The target is a FLYWCH-type domain-containing protein from Trichomonas vaginalis, and the sequence used here may be just one domain of it. The binder is a helical minibinder of 94 residues. All structures and outcomes below come from computation, not from experimental measurement.

Target sequence: MQHPPPDPPCEVDQAIGYLEYSRFVIAAELHGNIRFVKDPQKLSIGTGVLIYHRCEYEGCPAGFKFIKNFDNYIFKSANLTHIHSGPPPQHKNTPTSGTYRAWIKKFLMNHGSPLNATQEVNKTLEIPKDHTCIHMTMKQTAINQLKYYLQQKDLM

Starting binder: GPSREEIIEIYEKQVKNTEKIIKEAKESGDLGEEIIEEYESDLEGQKKIYKFAKENDFEDKYELVKLMQEKGMEARVIELFFDDMPDVDILRKQ

Co-folded model of the target and the binder:
Amino acid sequence: MQHPPPDPPCEVDQAIGYLEYSRFVIAAELHGNIRFVKDPQKLSIGTGVLIYHRCEYEGCPAGFKFIKNFDNYIFKSANLTHIHSGPPPQHKNTPTSGTYRAWIKKFLMNHGSPLNATQEVNKTLEIPKDHTCIHMTMKQTAINQLKYYLQQKDLM
Amino acid sequence: GPSREEIIEIYEKQVKNTEKIIKEAKESGDLGEEIIEEYESDLEGQKKIYKFAKENDFEDKYELVKLMQEKGMEARVIELFFDDMPDVDILRKQ
């Protein structure tokens, strides 16, 4: 199934919150059926840090940029046109989107049940029930193990 | 928001907890290599924030970030701090 590319999340230089930022990333990943990965960036002065997401296919021009300051994300640019001419990326352990995994972790840290995590995170991120993207999945055993390790941490 | 002393205490605890998680995960094999690498990167950043907070004077997290930027802290570490100290969390307000 092919999902339409998301619209830009807002006007250039306007700020959005973490949820709207995450929904944009997820929609972009669903559209391309691929993960976006963070590219290291130098610190920007006075506006937080530059977050550059690149398609994980080597050489692909698709990507987008935000300036992050705590929970504020200032939109800078997006290119969602993919050109995949190199070998497919290899996933050592998990194909799960980094943004998707972050929301599973967030749900669990806020006392969410591992059994409900996928359903509730998919609803929050507006992921269609009929999607086929492997990057919007996380194995139940991995979710259970993550909950166990989070309970050992005195973070909550 | 948390004070300087509270931030120092948070990161002291986070360093210890992250070290424990990495040790247990490596011994048990429960977590994959990519996830362990993520925790190891977090640990490196947590240690840098801990040391920086102890060595500097500041009143709150906003002042700490400005000092980190002024003194050239890596953007990766500052982003970690943003993630650790969110202003808004929609799941907390359910």
């Amino acid at each position: 199934m092919q999902h339409p590319p998301p619209d830009p999340p807002c006007e250039v230089d306007q700020a959005i919150g973490y949820l709207e930022y995450s929904r944009f990333v997820i929609a972009a990943e669903l559209h391309g059926n691929i993960r976006f990965v963070k590219d290291p960036q130098k610190l920007s002065i006075g506006t937080g840090v530059l977050i550059y997401h690149r398609c994980e296919y080597e050489g692909c021009p698709a990507g987008f940029k935000f300036i992050k300051n705590f929970d504020n994300y200032i939109f800078k640019s997006a290119n969602l046109t993919h050109i995949h001419s190199g070998p497919p990326p290899q996933h050592k352990n998990t194909p799960t989107s980094g943004t998707y995994r972050a929301w599973i972790k967030k749900f669990l840290m806020n006392h969410g049940s591992p059994l409900n995590a996928t359903q509730e995170v998919n609803k929050t991120l507006e992921i269609p029930k009929d999607h086929t993207c492997i990057h919007m999945t996380m194995k139940q055993t991995a979710i259970n193990q993550l909950k166990y390790y989070l309970q050992q941490k005195d973070l909550m | 928001g948390p004070s300087r002393e509270e931030i120092i205490e948070i990161y002291e605890k986070q360093v210890k907890n992250t070290e424990k998680i990495i040790k247990e995960a490596k011994e048990s094999g429960d977590l994959g290599e990519e996830i362990i690498e993520e925790y190891e990167s977090d640990l490196e950043g947590q240690k840098k924030i801990y040391k920086f907070a102890k060595e500097n004077d500041f009143e709150d997290k906003y002042e700490l970030v400005k000092l980190m930027q002024e003194k050239g802290m890596e953007a990766r570490v500052i982003e970690l701090f943003f993630d650790d100290m969110p202003d808004v969390d929609i799941l907390r307000k359910q």

The site spans two kinds of surface. On one side, target strands carry V49, I51 and the positively charged K38 and K68, with F70 and D71 in an adjoining loop. The starting binder meets these with helices 3 and 4. On the other side, target helices present R101, K106 and Y149, which meet binder helices 1 and 2 and the end of helix 4. Each variant is made from, and compared with, the best design so far, called the parent sequence.

## Variant 1: F82->I

As long as F82->I is included, the binder is predicted to fall far short of the parent sequence. F82, on binder helix 4, lies against target G48, V49, K68, N69 and F70. Isoleucine keeps only the F70 contact, and the neighboring binder F81 loses its own contact with that residue. Binder A75 gains one with target K42.

Both side chains are hydrophobic, so shape is the likely issue. A flat ring can spread across this patch, whereas a shorter, branched side chain leaves much of it uncovered.

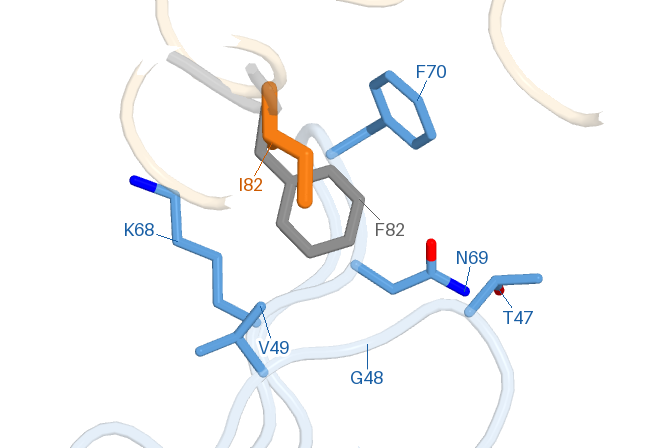
F82->I near target V49, K68, N69 and F70, with the old side chain in gray, the new one in orange and target residues in blue. Here and below, any dashes link polar atoms that lie close in one sampled model; a bond that most other predictions lack is treated as absent in the text.

## Variant 2: M85->A

For the M85->A variant, the predicted affinity declines. M85 sits one turn further along binder helix 4 and rests against target F70, which alanine only grazes. Binder D87 and V88 also lose their backbone hydrogen bonds to target D71, and binder L91 leaves target W103. Methionine's long, flexible side chain probably covers part of the F70 ring and helps seat the end of the helix.

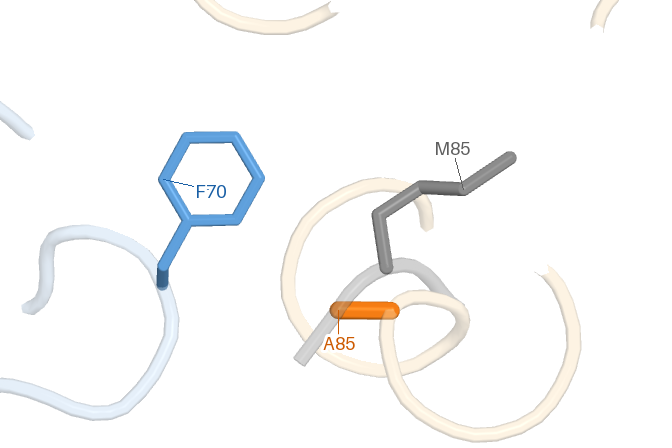
M85->A beside target F70.

## Variant 3: N17->L + F82->I

Under N17->L + F82->I, modelled affinity for the target goes down sharply. On binder helix 1, N17 touches target K153, while leucine reaches Y149, Q152, K153 and M156. The binder shifts, and its T18 forms a hydrogen bond with target Y149.

However, I82 again retains only target F70. Since F82->I alone gives a large predicted loss, we cannot call the leucine harmful. Its broader contact simply does not rescue the design.

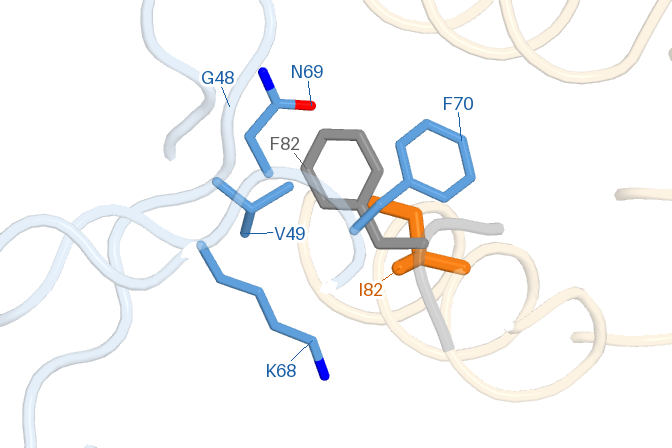
The F82->I replacement of this pair, near target G48, V49, K68, N69 and F70.

## Variant 4: D60->N + F82->I

Once D60->N + F82->I is in the sequence, affinity is expected to be lower. Binder position 60 lies in a loop and makes no lasting target contact as either residue. I82 shows the same shrunken footprint as before, and binder F81 again loses target F70. The drop is milder than with F82->I alone, but the contacts do not explain why.

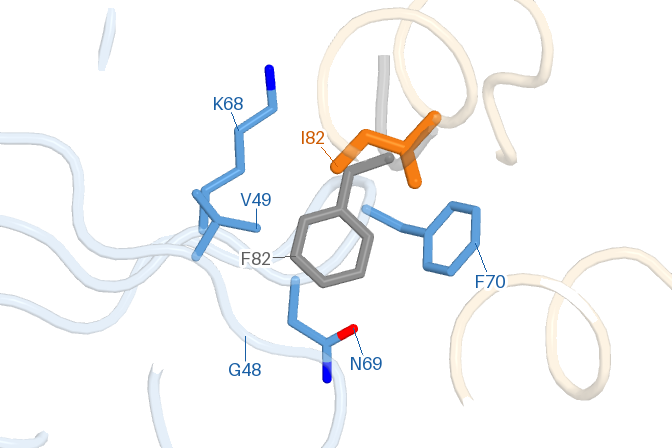
F82->I, here accompanying D60->N, with target G48, V49, K68, N69 and F70.

## Variant 5: Q69->N + P86->L

The Q69->N + P86->L variant's predicted binding outperforms that of the parent sequence. Q69, on binder helix 3, only brushes target L43, S44, G46 and G48. The shorter asparagine forms a hydrogen bond with the backbone of G46. On helix 4, P86 hardly reaches target D71, whereas leucine settles against it. Leucine also suits a helix better, since proline lacks the backbone NH used in helical hydrogen bonding.

The binder shifts as well. Its D30 and E37 gain hydrogen bonds to target Q145 and N93, respectively, and its D87 meets target M109, while the backbone bonds to target D71 disappear. Neither replacement can take the credit alone. Both are carried forward in the new parent sequence.

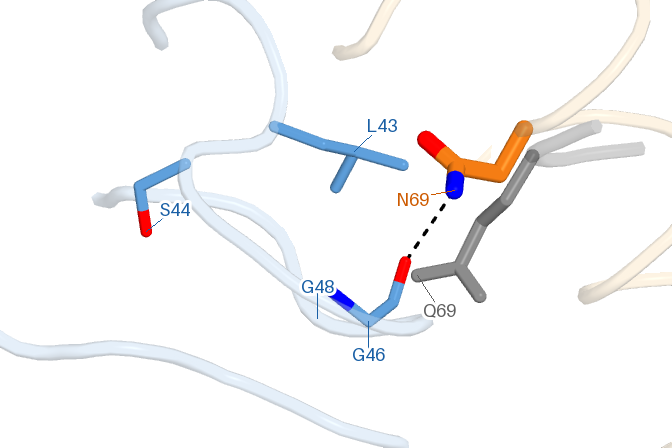
Q69->N near target L43, S44, G46 and G48.

## Variant 6: L31->I + F82->K

Incorporating L31->I + F82->K is predicted to reduce affinity greatly. In a binder loop, L31 leans on target Y149, while isoleucine meets Q145 instead. K82 holds no lasting target contact, and binder I78 loses target V49. New interactions, including a salt bridge from binder D84 to target K153, do not make up the difference.

Lysine looks poorly suited to position 82, where it would bring a positive charge near target K68 and remove the ring. The L31 replacement may contribute too.

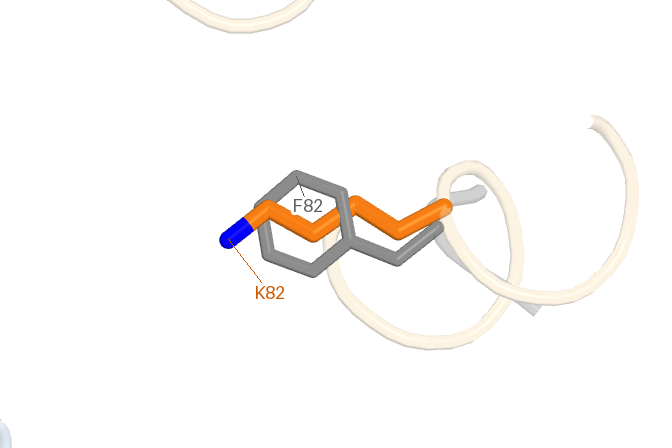
F82->K, with the old binder laid onto the new pose and no target residue close enough to draw.

## Variant 7: E37->A + D83->V

As long as E37->A + D83->V is included, the binder is expected to track the parent sequence closely. Alanine on binder helix 2 gives up the hydrogen bond to target N93. Valine on helix 4 gives up the salt bridge to target K68 and only skims that residue. Binder N69 gains a hydrogen bond to the backbone of target G48.

Neither lost interaction seems essential, perhaps because exposed polar groups are nearly as well satisfied by water, and binder E79 can still pair with target K68. The pair is not kept.

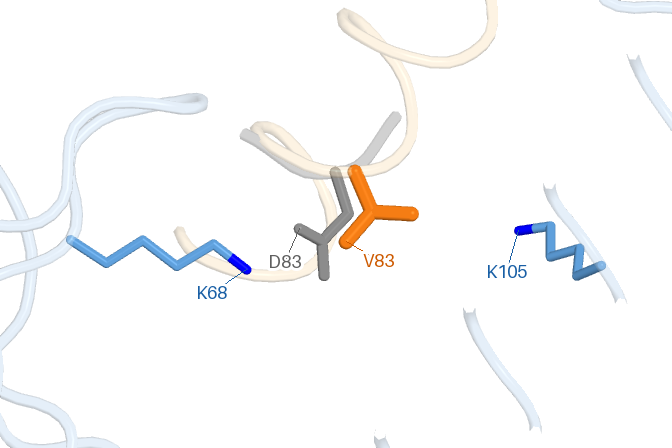
D83->V near target K68 and K105.

## Variant 8: E27->K

For the E27->K variant, the computed affinity holds steady. Neither side chain at this position on binder helix 1 stays in contact with the target, which probably explains why reversing the charge matters so little. Elsewhere, binder E24 gains a hydrogen bond to target Y148, and binder Q14 loses touch with target L155. The parent sequence stands.

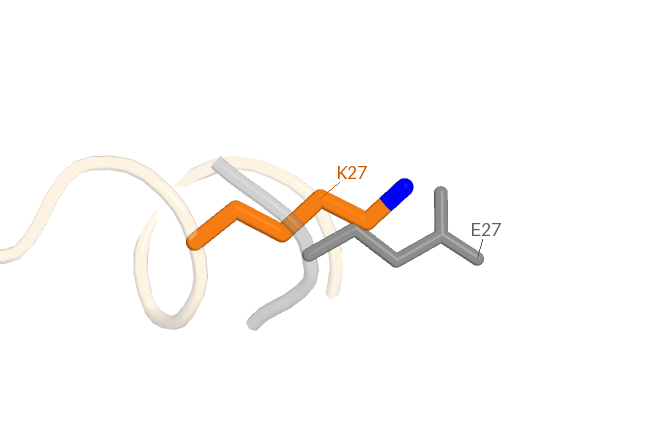
E27->K, with no target residue near enough to be shown.

## Variant 9: R92->Y

Under R92->Y, predicted affinity stays about the same. Position 92 is near the end of binder helix 4, and neither arginine nor tyrosine forms a stable target contact there. An aromatic ring seems to offer little without a surface to lie against, and the replacement is dropped.

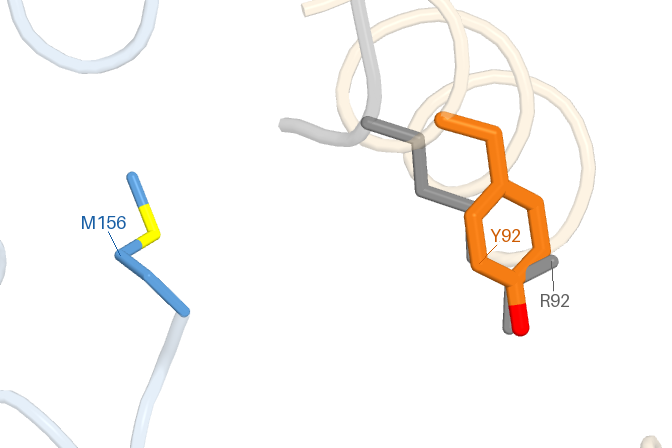
R92->Y in the vicinity of target M156.

## Variant 10: I78->K + F82->L

Once I78->K + F82->L is in the sequence, modelled affinity is lower. On binder helix 4, I78 rests against target V49. Lysine preserves that contact and adds hydrogen bonds to target S44 and the backbones of G46 and G48. Leucine at 82 keeps target K68 and F70 but loses V49 and N69.

The two effects cannot be separated, and burying a lysine's charge may carry its own cost. Still, the result fits the idea that smaller hydrophobic side chains cover this patch less well than phenylalanine. Extra hydrogen bonds do not guarantee a better design.

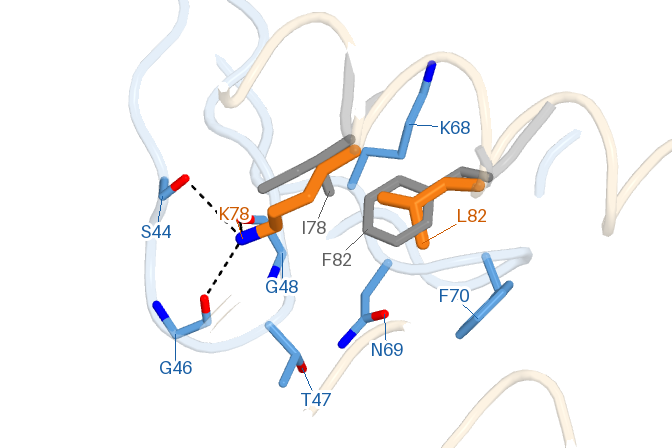
I78->K + F82->L with target S44, G46, G48, K68, N69 and F70.

## Variant 11: I35->M

The I35->M variant's predicted binding parallels that of the parent sequence. I35, on binder helix 2, sits against target Q145. Methionine makes only glancing contact with target N93, R101 and Q145, while binder N17 gains a hydrogen bond to the backbone of target Q152. This polar surroundings may offer no particular fit to either hydrophobic side chain. I35 stays.

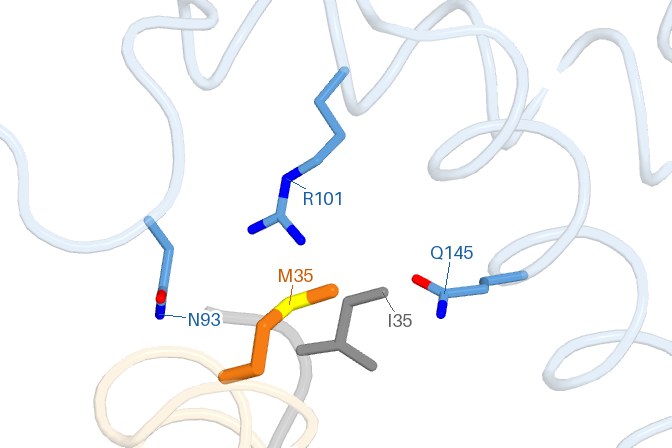
I35->M near target N93, R101 and Q145, with the old binder laid onto the new pose.

## Variant 12: E34->D + K61->F

Incorporating E34->D + K61->F is expected to reduce affinity. E34, on binder helix 2, lies against target N93, T94 and R101 and forms a salt bridge with the arginine. Aspartate has the same charge but is one carbon shorter, and it loses the bridge and only brushes N93 and T94.

On binder helix 3, phenylalanine at 61 touches target F70 just as lysine does, but binder F81 loses that contact. Shorter reach at 34, crowding around target F70, or both could account for the decline.

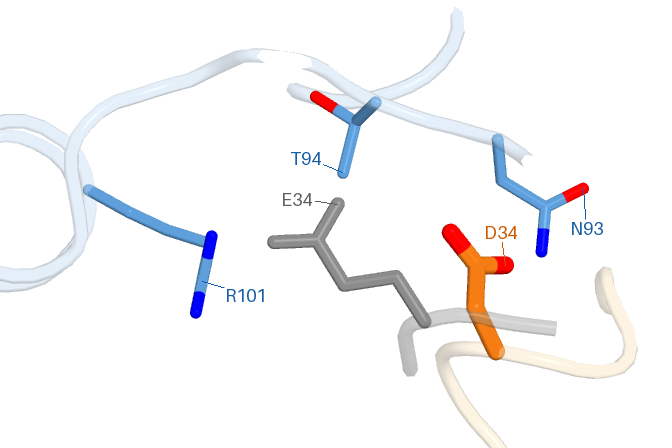
E34->D near target N93, T94 and R101.

## Variant 13: Q14->F

As long as Q14->F is included, the binder is predicted to outbind the parent sequence. Q14, on binder helix 1, contacts target K153 and L155 and forms a hydrogen bond with the backbone of D154. Phenylalanine keeps only L155. Binder I90 gains contact with target K106, while the hydrogen bonds from binder D30 and E37 are lost.

A plausible reading is that covering the hydrophobic L155 with a ring is worth more than those polar interactions. Q14->F joins the parent sequence.

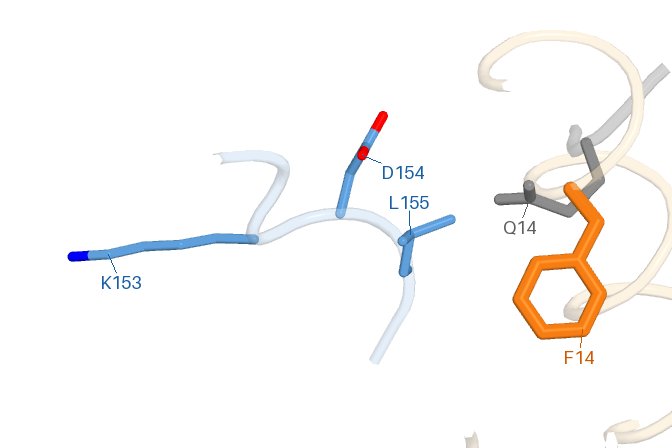
Q14->F beside target K153, D154 and L155.

## Variant 14: M85->F

For the M85->F variant, the predicted affinity declines steeply. Both side chains rest against target F70, so the contacts do not explain the loss. Together with M85->A, the result suggests a space with tight requirements: alanine may be too small, and phenylalanine too bulky or rigid, where methionine can bend to fit.

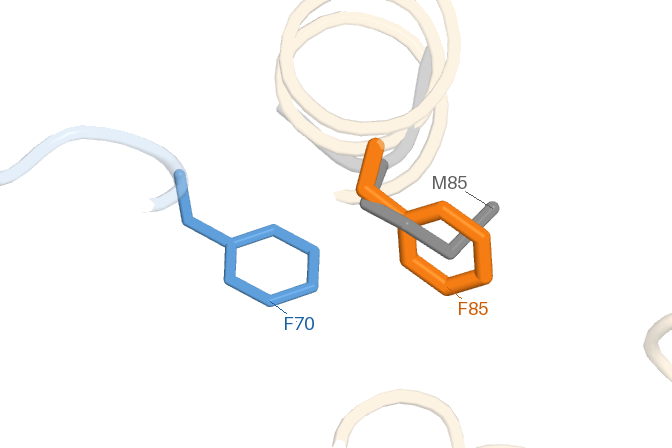
M85->F next to target F70.

## Variant 15: N69->S

Under N69->S, computed affinity is essentially unchanged. Serine on binder helix 3 loses the hydrogen bond to the backbone of target G46 and only skirts G46 and T47. That bond therefore seems dispensable in this sequence. This hints that P86->L or the shifted pose mattered in variant 5, though it does not prove it. N69 is retained.

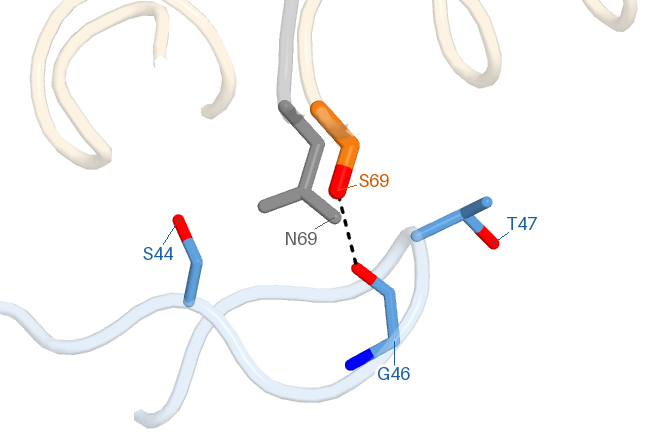
N69->S near target S44, G46 and T47.

## The resulting design

The best design is variant 13, which differs from the start by Q14->F + Q69->N + P86->L. Its predicted binding is far better than the starting binder's, and its interface is modelled with confidence.

Final binder: GPSREEIIEIYEKFVKNTEKIIKEAKESGDLGEEIIEEYESDLEGQKKIYKFAKENDFEDKYELVKLMNEKGMEARVIELFFDDMLDVDILRKQ

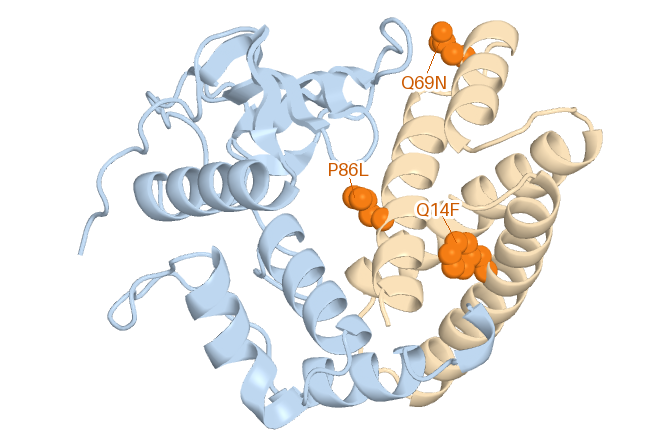
The whole final complex, with the target in pale blue, the binder in pale orange and side chains that differ from the start as orange spheres.

## What this target wants

The predictions favor a closely fitted hydrophobic surface around target V49, K68 and F70. Binder position 82 does best with phenylalanine and position 85 with methionine, surrounded in the model by K61, Y62, V65, I78 and F81. They also favor an aromatic ring at binder position 14 against target L155, and leucine at 86 together with a small polar residue at 69.

Acidic binder residues complement the target's positive charges, with E79 pairing with K38 and K68, E38 with R101, and D87 with K105. These bridges are untested individually, and the one from binder D83 appears expendable. The replacements tried at binder positions 27, 35 and 92 make little difference.

The predictions argue against smaller or charged side chains at binder position 82, against either alanine or phenylalanine at 85, and, less certainly, against combining a shorter acid at 34 with a ring at 61. Above all, they favor preserving the fit around target F70 over adding contacts elsewhere.